Designing a Nanobody Against a Flavobacteriaceae BON Domain

The surface covered by this nanobody consisted of an exposed β-strand, the neighbouring strands and loops, and one flank of an adjacent helix. It belonged to a BON domain-containing protein from Flavobacteriaceae, and the sequence used may be a single domain of that protein. Every structure and binding outcome described here was computed, not measured.

Target sequence: MKQPLIETQDIQQKIKKAFERSAFIDAENIAVAINDHKVILSGKVHSLSEKNQAERVTFNAPGVYVVKNELEVEY

Starting nanobody: EVQLVESGGGLVEAGGSLRLSCVASGLTSSIHVMAWFRQVPGQEREFVSHIIWKGGSTYYADSVKGRFTISRDNAKNAMYLQMNELKPDDTAVYYCAATSSNVFSESEGDPNLFWGQGTQVTVSS

The two are predicted to dock like this:
Amino acid sequence: MKQPLIETQDIQQKIKKAFERSAFIDAENIAVAINDHKVILSGKVHSLSEKNQAERVTFNAPGVYVVKNELEVEY
Amino acid sequence: EVQLVESGGGLVEAGGSLRLSCVASGLTSSIHVMAWFRQVPGQEREFVSHIIWKGGSTYYADSVKGRFTISRDNAKNAMYLQMNELKPDDTAVYYCAATSSNVFSESEGDPNLFWGQGTQVTVSS
Repeated sequence: MKQPLIETQDIQQKIKKAFERSAFIDAENIAVAINDHKVILSGKVHSLSEKNQAERVTFNAPGVYVVKNELEVEY
Repeated sequence: EVQLVESGGGLVEAGGSLRLSCVASGLTSSIHVMAWFRQVPGQEREFVSHIIWKGGSTYYADSVKGRFTISRDNAKNAMYLQMNELKPDDTAVYYCAATSSNVFSESEGDPNLFWGQGTQVTVSS
């Protein structure tokens, strides 16, 4: 099912705001790539807890059905 | 606000290698992600690879993983795509893209992506 452009931009905005508001997630080294209802998380985080939180925040956005979590933990 | 210029395209035999370059200018301090897309005439642009500018983390489409390597040189504001084991299916115009956002679409329609002019890659059998 294809989403209209407006709905895709809404998903982008929701995810962006959720990342900006999370004190646990340092989004400076994270990219969130959206393909329809699938979101790919890539980049570096500082702990496994941060990696898991980024995935949870992403799944909570309306319209996200699949998250591919490619984040790497940099110790 | 950001200008992107690709180079390095050309004609190469299947199995060969080619290296693309993309130089960014303008408000480059705002760049968060740079990416490569490719397009065959009559088709939508297809995501190829991206690199997170500050940290250098990379991501690849499944169709190119293991054959292509994205890299950057922060001092030159340049991004590169080393393409090895080229196949006729890799024939396309390759576009450099950039965004200041950490959230972007892999589809061609994202208004937050800035685009270069494209460079033709042709892989003969």

Residues are numbered sequentially along each chain, not by an antibody scheme. In the starting model, the binder's CDR3 ran alongside target Val32 to Ile34, pairing with them backbone to backbone, and reached target Gln12 and Lys16 on the helix. CDR1 and CDR2 met target Glu28 to Ala31, and CDR2 continued across the sheet to target Ile40, Ser42 and Glu70. Each step altered the current lead, meaning the best design up to that point, and was judged against it.

Step 1. Replacing binder Tyr59 with Asp in CDR2 and Ser107 with Tyr in CDR3 amounted to a large loss in predicted binding. Tyr59 had rested against target Ile40 and Glu70, while Ser107 had only grazed target Ile34. The variant could not be placed reliably on the target. Trading a broad ring for a short acid near a glutamate could have removed packing and added repulsion, but the bulky new tyrosine might also have been responsible. Neither replacement was kept.

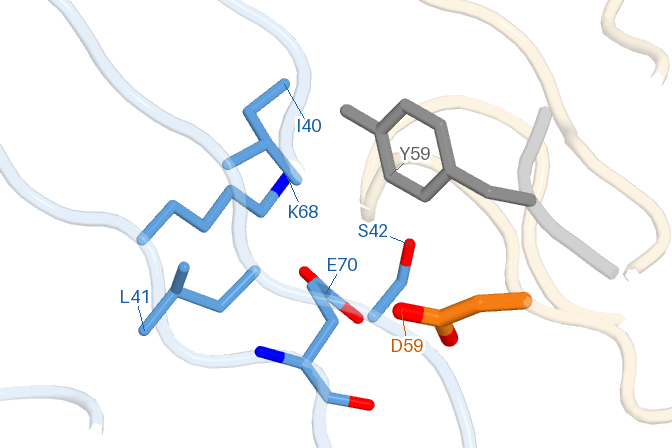
Tyr59 to Asp near target Ile40, Lys68 and Glu70, with the old side chain in gray, the new one in orange and target residues in blue. Here and below, any dashes link polar atoms that lie close in one sampled model; the text counts only contacts that most of the models share.

Step 2. Introducing Glu106 to Ile and Asn112 to Thr into CDR3 increased the binder's predicted affinity. Like the glutamate, Ile106 formed backbone hydrogen bonding with target Ile34 and lay against Asn35, although contact with Ala33 lapsed. Thr112 brushed target Gln12, where the asparagine had had no consistent partner. Elsewhere, binder Val103 gained a backbone hydrogen bond to target Gln12 and contact with Ile15, while binder Gly55 lost its bond to target Lys44. Isoleucine favors extended backbone conformations and may have steadied the strand pairing, but the two effects could not be separated. Both replacements entered the current lead.

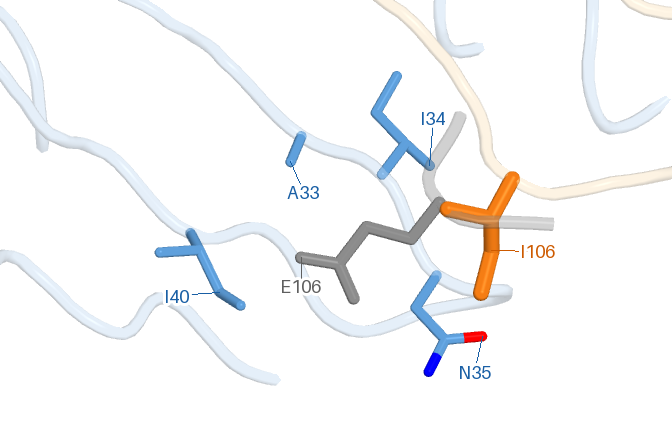
Glu106 to Ile beside target Ala33, Ile34, Asn35 and Ile40.

Step 3. With binder Phe104 changed to Ile, predicted engagement with the target fell sharply. The phenylalanine had sat in the middle of the paired segment, its backbone hydrogen-bonded to target Val32 and Ile34 while it nestled against Val32 and Ala33. No dependable complex emerged for the variant. Since isoleucine is also hydrophobic, the result suggested that the size or flat shape of the ring mattered. Phe104 was retained.

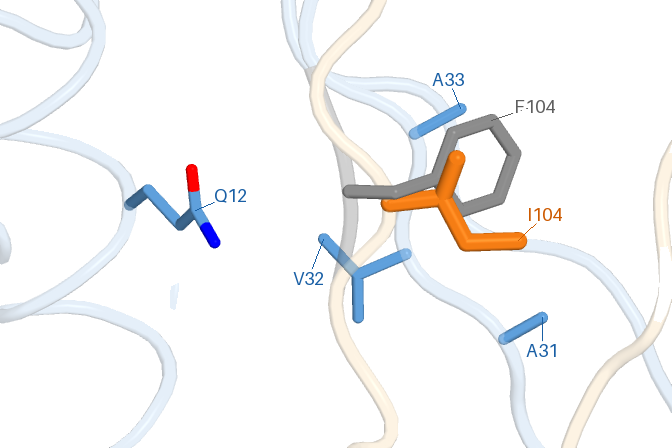
Phe104 to Ile near target Gln12, Ala31, Val32 and Ala33.

Step 4. The replacement of binder Val103 with Lys gave a far looser predicted binder than the current lead. Valine had fitted between helix and strand, touching target Gln12, Ile15, Lys16, Val32 and Ile34. The lysine variant had no trustworthy binding position. A long, charged side chain was probably hard to bury in this largely nonpolar groove, particularly beside the positive charge of target Lys16. Val103 stayed.

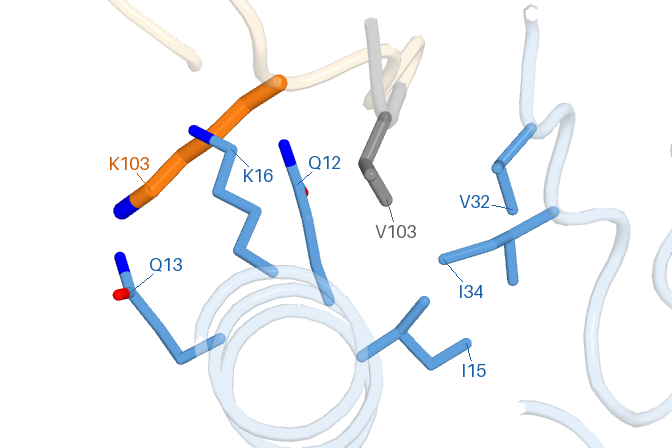
Val103 to Lys, with the variant laid onto the earlier design's pose, among target Gln12, Ile15, Lys16, Val32 and Ile34.

Step 5. Changing binder Phe104 to Gln pushed predicted binding steeply downward. The modelling again failed to settle on a complex. In principle, glutamine could offer the same backbone bonds to target Val32 and Ile34, but its flexible, polar side chain could not reproduce a ring lying over the strand. With both an aliphatic and a polar substitute faring badly, the aromatic side chain appeared to be what supported the pairing. The replacement was discarded.

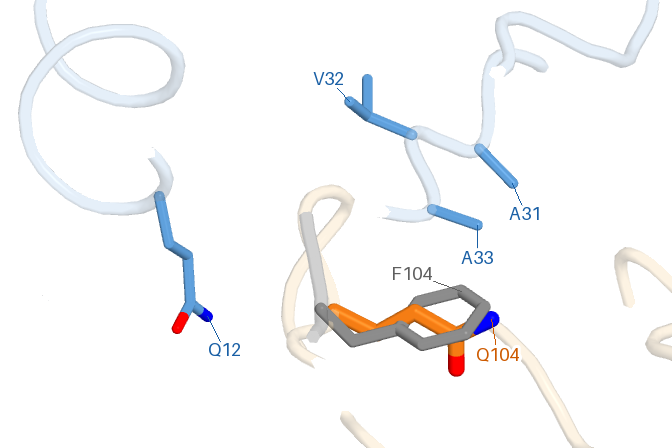
Phe104 to Gln near target Gln12, Ala31, Val32 and Ala33.

Step 6. For binder His32 to Met in CDR1, combined with Phe104 to Val, predicted affinity was severely compromised. His32 had leaned on target Glu28 and hydrogen-bonded to the backbone of Ile30, whereas methionine, which lacks the ring's polar nitrogens, made no lasting contact. Val104 preserved the backbone bonds to target Val32 and Ile34 but lost the packing against Val32 and Ala33. Strand pairing alone was evidently not enough, although the loss could not be divided between the two replacements. Both were dropped.

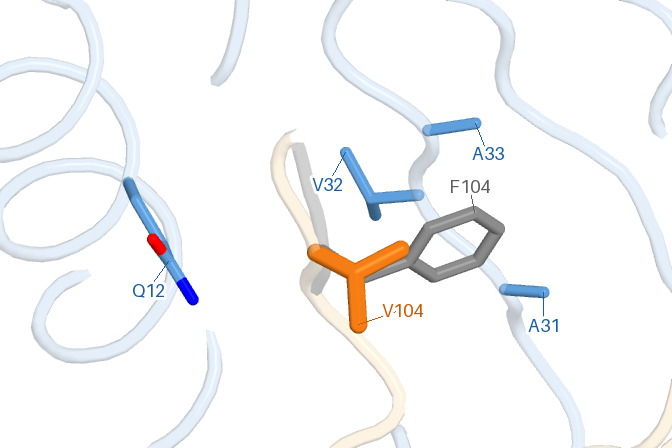
Phe104 to Val near target Gln12, Ala31, Val32 and Ala33.

Step 7. Binder Ser57 to Asp, in CDR2, proved roughly neutral for predicted binding. Serine had touched target Gly43. Aspartate kept that contact and added packing, a salt bridge and a hydrogen bond with target Lys44, the last to its backbone. It also came close to the like charge of target Glu72. That repulsion, together with the cost of stripping water from a carboxylate, may have cancelled the new attractions. The current lead kept Ser57.

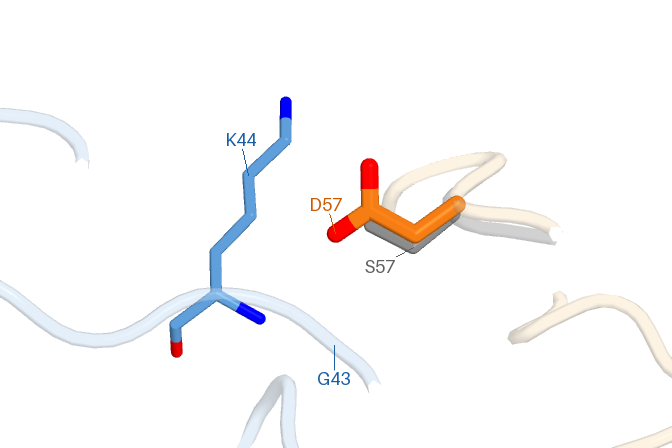
Ser57 to Asp beside target Gly43 and Lys44.

Step 8. Introducing Gly55 to Ser and Ile106 to Glu into the binder decreased its predicted affinity. Ser55 made fuller contact with target Asn29 than glycine had. Glu106 regained contact with target Ala33 and kept the interactions with Ile34 and Asn35. These contacts did not explain the decline. It agreed with step 2 in suggesting a preference for isoleucine over glutamate, but losing a flexible glycine from the CDR2 turn could also have been costly. Neither replacement was carried forward.

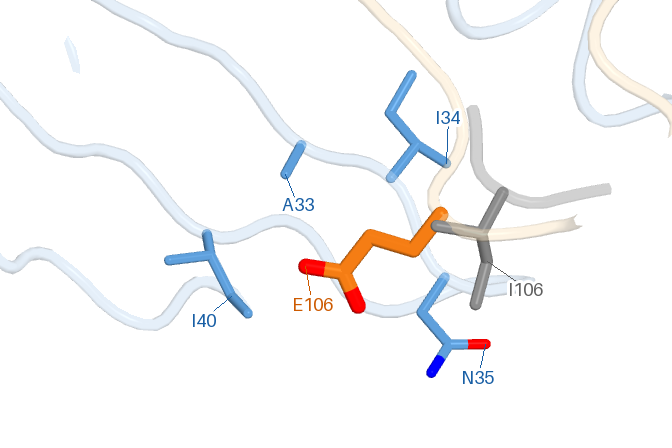
Ile106 to Glu beside target Ala33, Ile34, Asn35 and Ile40.

Step 9. When binder Phe104 was changed to Val and Ile106 to Ser, predicted engagement faded drastically. The original residues had together followed the target strand from Val32 to Asn35, and with smaller side chains at both positions no convincing bound arrangement was found. Loss of the ring was a plausible cause, given the earlier results at 104, though the serine may have contributed. The current lead was unchanged.

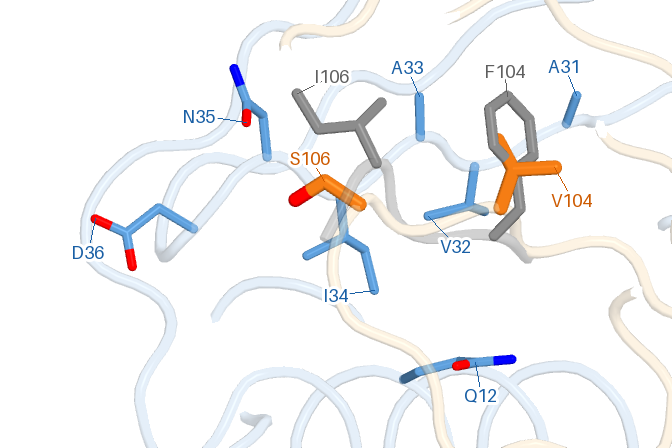
Phe104 to Val and Ile106 to Ser along target Ala31 to Asp36, with Gln12 also drawn.

Step 10. The replacement of binder Gly109 with Phe, in CDR3, gave a tighter predicted binder than the current lead. Glycine had skimmed target Leu5 and Gln9, and the new ring made only glancing contact with Leu5, so direct packing hardly accounted for the gain. Nearby, binder Ile106 gained contact with target Ala33 and binder Glu108 with target Thr8, while binder Tyr59 lost contact with target Ser42. Replacing a flexible glycine may have held the loop in a more suitable shape. Phe109 became part of the current lead.

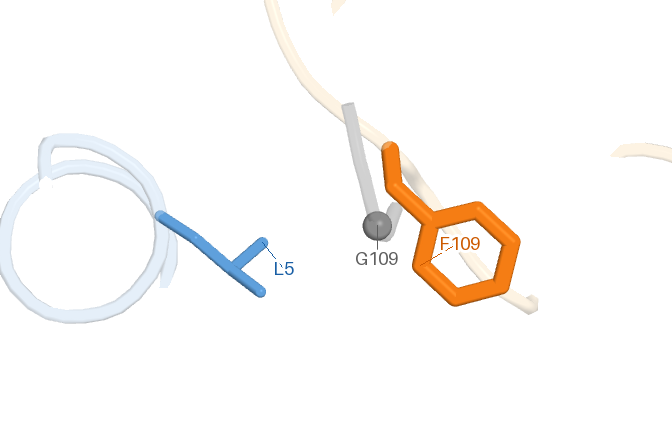
Gly109 to Phe near target Leu5.

Step 11. Changing binder Glu108 to Trp and Pro111 to His, both in CDR3, pushed predicted binding downward. Glu108 had touched and hydrogen-bonded to target Thr8, despite lying near the like-charged Asp36. Tryptophan spread across target Lys2, Pro4, Thr8, Ile34 and Asp36 but gave up the hydrogen bond. His111 lost the faint contact that proline had made with target Gln9. The missing bond or the loss of proline's rigidity may have outweighed the wider footprint. Both replacements were set aside.

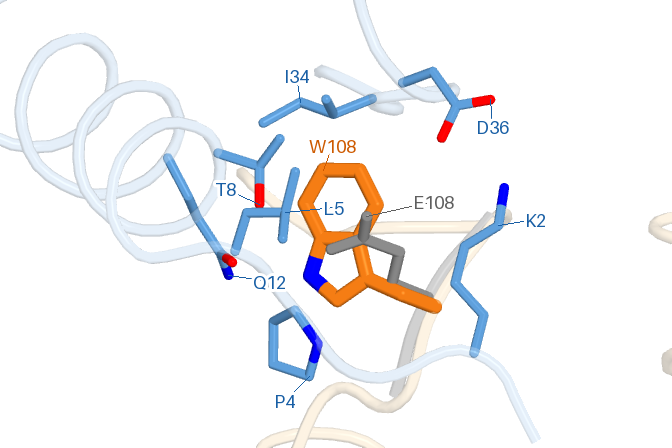
Glu108 to Trp among target Lys2, Pro4, Thr8, Ile34 and Asp36.

Step 12. For binder Ser57 to Arg, predicted affinity was reduced. Arginine exchanged the contact with target Gly43 for one with Lys44 and formed a salt bridge to Glu74, but this put its positive charge beside that of Lys44. Several contacts shifted elsewhere, including the loss of binder Ile106 from target Ala33. Like aspartate in step 7, arginine met both attraction and repulsion on this patch of mixed charge, and its greater bulk may have tipped the balance against it. Ser57 remained.

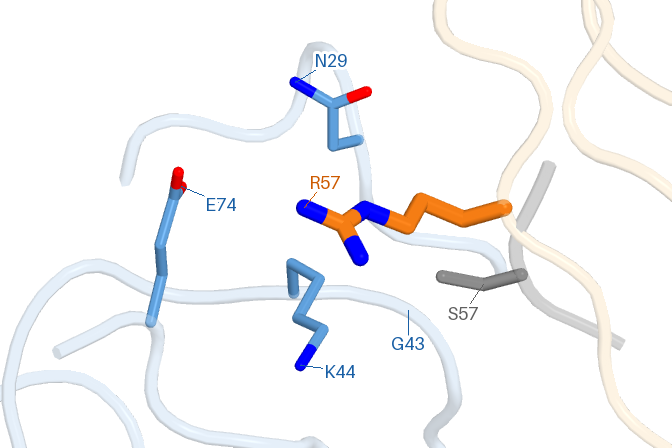
Ser57 to Arg near target Asn29, Gly43, Lys44 and Glu74.

Step 13. Binder Ile106 to Gly represented a loss for predicted binding. Isoleucine had covered target Ala33 and Asn35 and bonded to Ile34 through its backbone, whereas glycine only grazed Ile34. The neighbouring binder Ser107 also lost its contact with target Asn35 and its hydrogen bond to the backbone of Asp36. New contacts elsewhere, including a hydrogen bond from binder Thr112 to target Gln12, did not compensate. A flexible residue with no side chain probably let this end of the paired strand fray. Ile106 was retained.

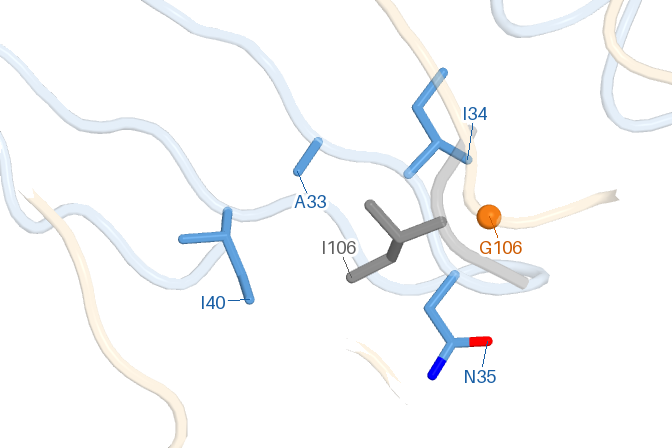
Ile106 to Gly beside target Ala33, Ile34, Asn35 and Ile40.

Step 14. Introducing Thr112 to Ser into the binder left its predicted affinity essentially unchanged. Threonine had made only marginal contact with target Lys16, and serine had no regular partner. The methyl group therefore seemed to contribute little at this peripheral position. The current lead kept Thr112.

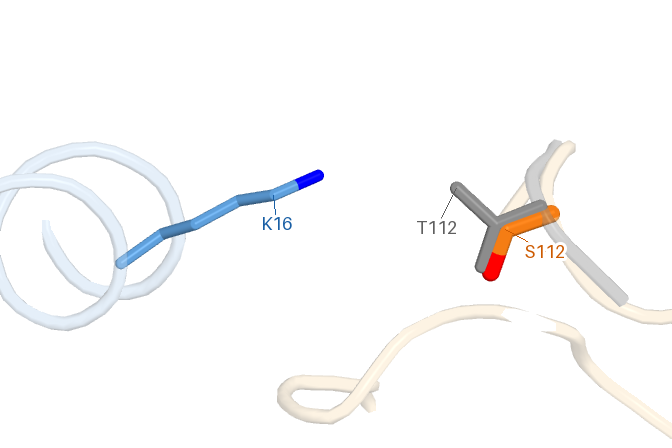
Thr112 to Ser near target Lys16.

Step 15. With binder Asn102 changed to Phe in CDR3, predicted engagement with the target strengthened. Asparagine had contributed only backbone hydrogen bonding with target Val32. Phenylalanine preserved this and settled against target Lys16, Phe19, Glu20 and Ala27. The gain most likely came from covering a previously unused nonpolar patch, formed by Phe19, Ala27 and the hydrocarbon portions of the two charged side chains. Phe102 joined the current lead.

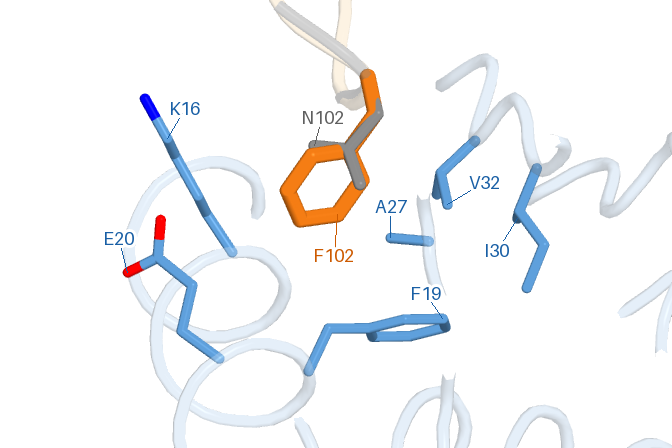
Asn102 to Phe among target Lys16, Phe19, Glu20, Ala27 and Val32.

Step 16. The replacement of binder Ser105 with Arg, in CDR3, gave a design predicted to bind about as tightly as the current lead. Serine had lightly touched target Thr8, Gln12 and Ile34. Arginine lay against Thr8 and Gln9 and hydrogen-bonded to Thr8, and binder Glu108 no longer sat close to target Asp36. The cost of immobilizing a long side chain may have offset these advantages. Ser105 stayed.

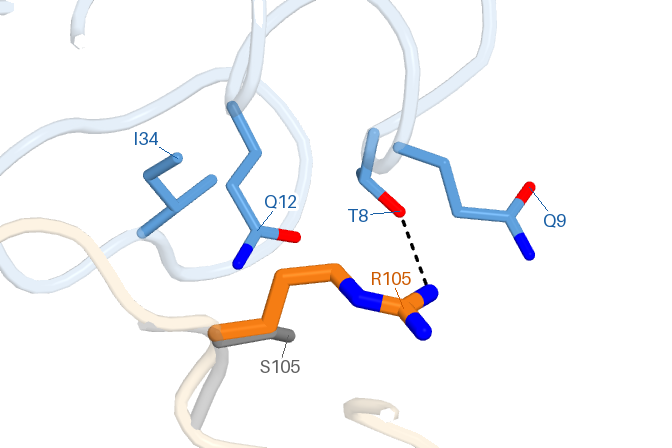
Ser105 to Arg near target Thr8, Gln9, Gln12 and Ile34.

Step 17. Changing binder Ser107 to Asn moved predicted binding in neither direction to any clear degree. Both residues touched target Asn35 and hydrogen-bonded to the backbone of Asp36. Asparagine added packing against Asp36, and binder Glu108 no longer crowded that acid, but binder Ile106 lost contact with target Ala33. Either small polar side chain seemed able to serve here, and Ser107 was kept.

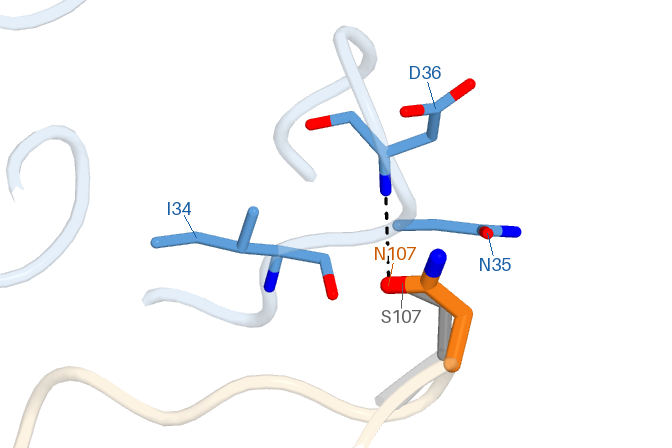
Ser107 to Asn beside target Ile34, Asn35 and Asp36.

Step 18. For binder Ile52 to Val, in CDR2, predicted affinity was practically unaltered. The shorter side chain still met target Asn29 and Ala31 but no longer reached Ile30. Binder His32 gained a hydrogen bond to the backbone of target Ala27, and binder His50 gained contact with target Ala31, while binder Asp62 lost its salt bridge to target Lys68. These small adjustments apparently balanced out, and Ile52 was retained.

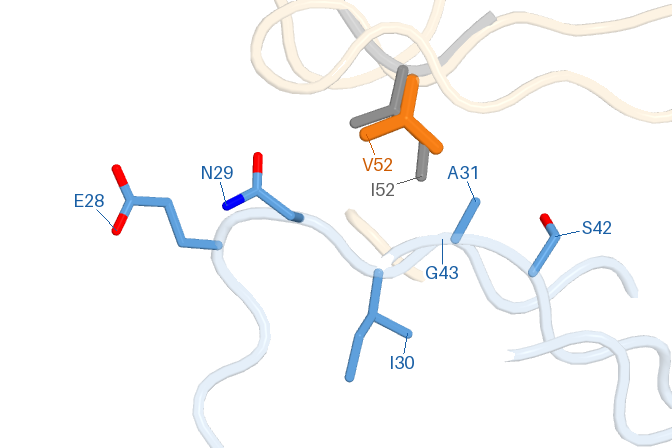
Ile52 to Val near target Asn29, Ile30, Ala31 and Ser42.

The best design overall was the one from step 15, carrying Asn102 to Phe, Glu106 to Ile, Gly109 to Phe and Asn112 to Thr, all in CDR3. It was predicted to bind far better than the starting nanobody, and its interface was modelled with confidence.

Final nanobody: EVQLVESGGGLVEAGGSLRLSCVASGLTSSIHVMAWFRQVPGQEREFVSHIIWKGGSTYYADSVKGRFTISRDNAKNAMYLQMNELKPDDTAVYYCAATSSFVFSISEFDPTLFWGQGTQVTVSS

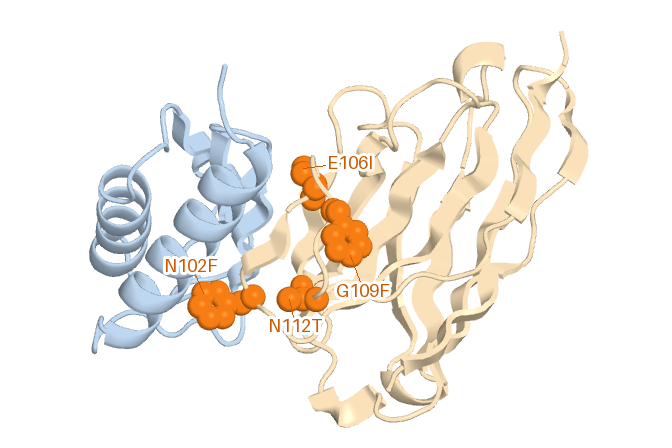
The whole final complex, with the target in pale blue, the binder in pale orange and the side chains that differ from the start as orange spheres.

Above all, the predictions favored a CDR3 that paired with target Val32 to Ile34 and supported that pairing with well-fitted nonpolar side chains. In the binder, this meant an aromatic ring at 102 against target Phe19 and its neighbours, a compact valine at 103 between helix and strand, phenylalanine at 104 over target Ala33, and isoleucine at 106 beside target Ala33 and Asn35. Phenylalanine was also preferred to glycine at 109, perhaps for its effect on loop shape.

Around this core, the favored design kept binder His32 and Lys54 at target Glu28, binder Tyr59 over target Ile40 and Glu70, and binder Glu108 at target Thr8, although none of these was tested alone. Binder positions 52, 105, 107 and 112 tolerated the single alternatives tried, and a small side chain sufficed at 57. The predictions argued against lysine at 103, loss of the ring at 104, glycine at 106 and arginine at 57, and against expecting an extra salt bridge to help when a like charge lay beside it.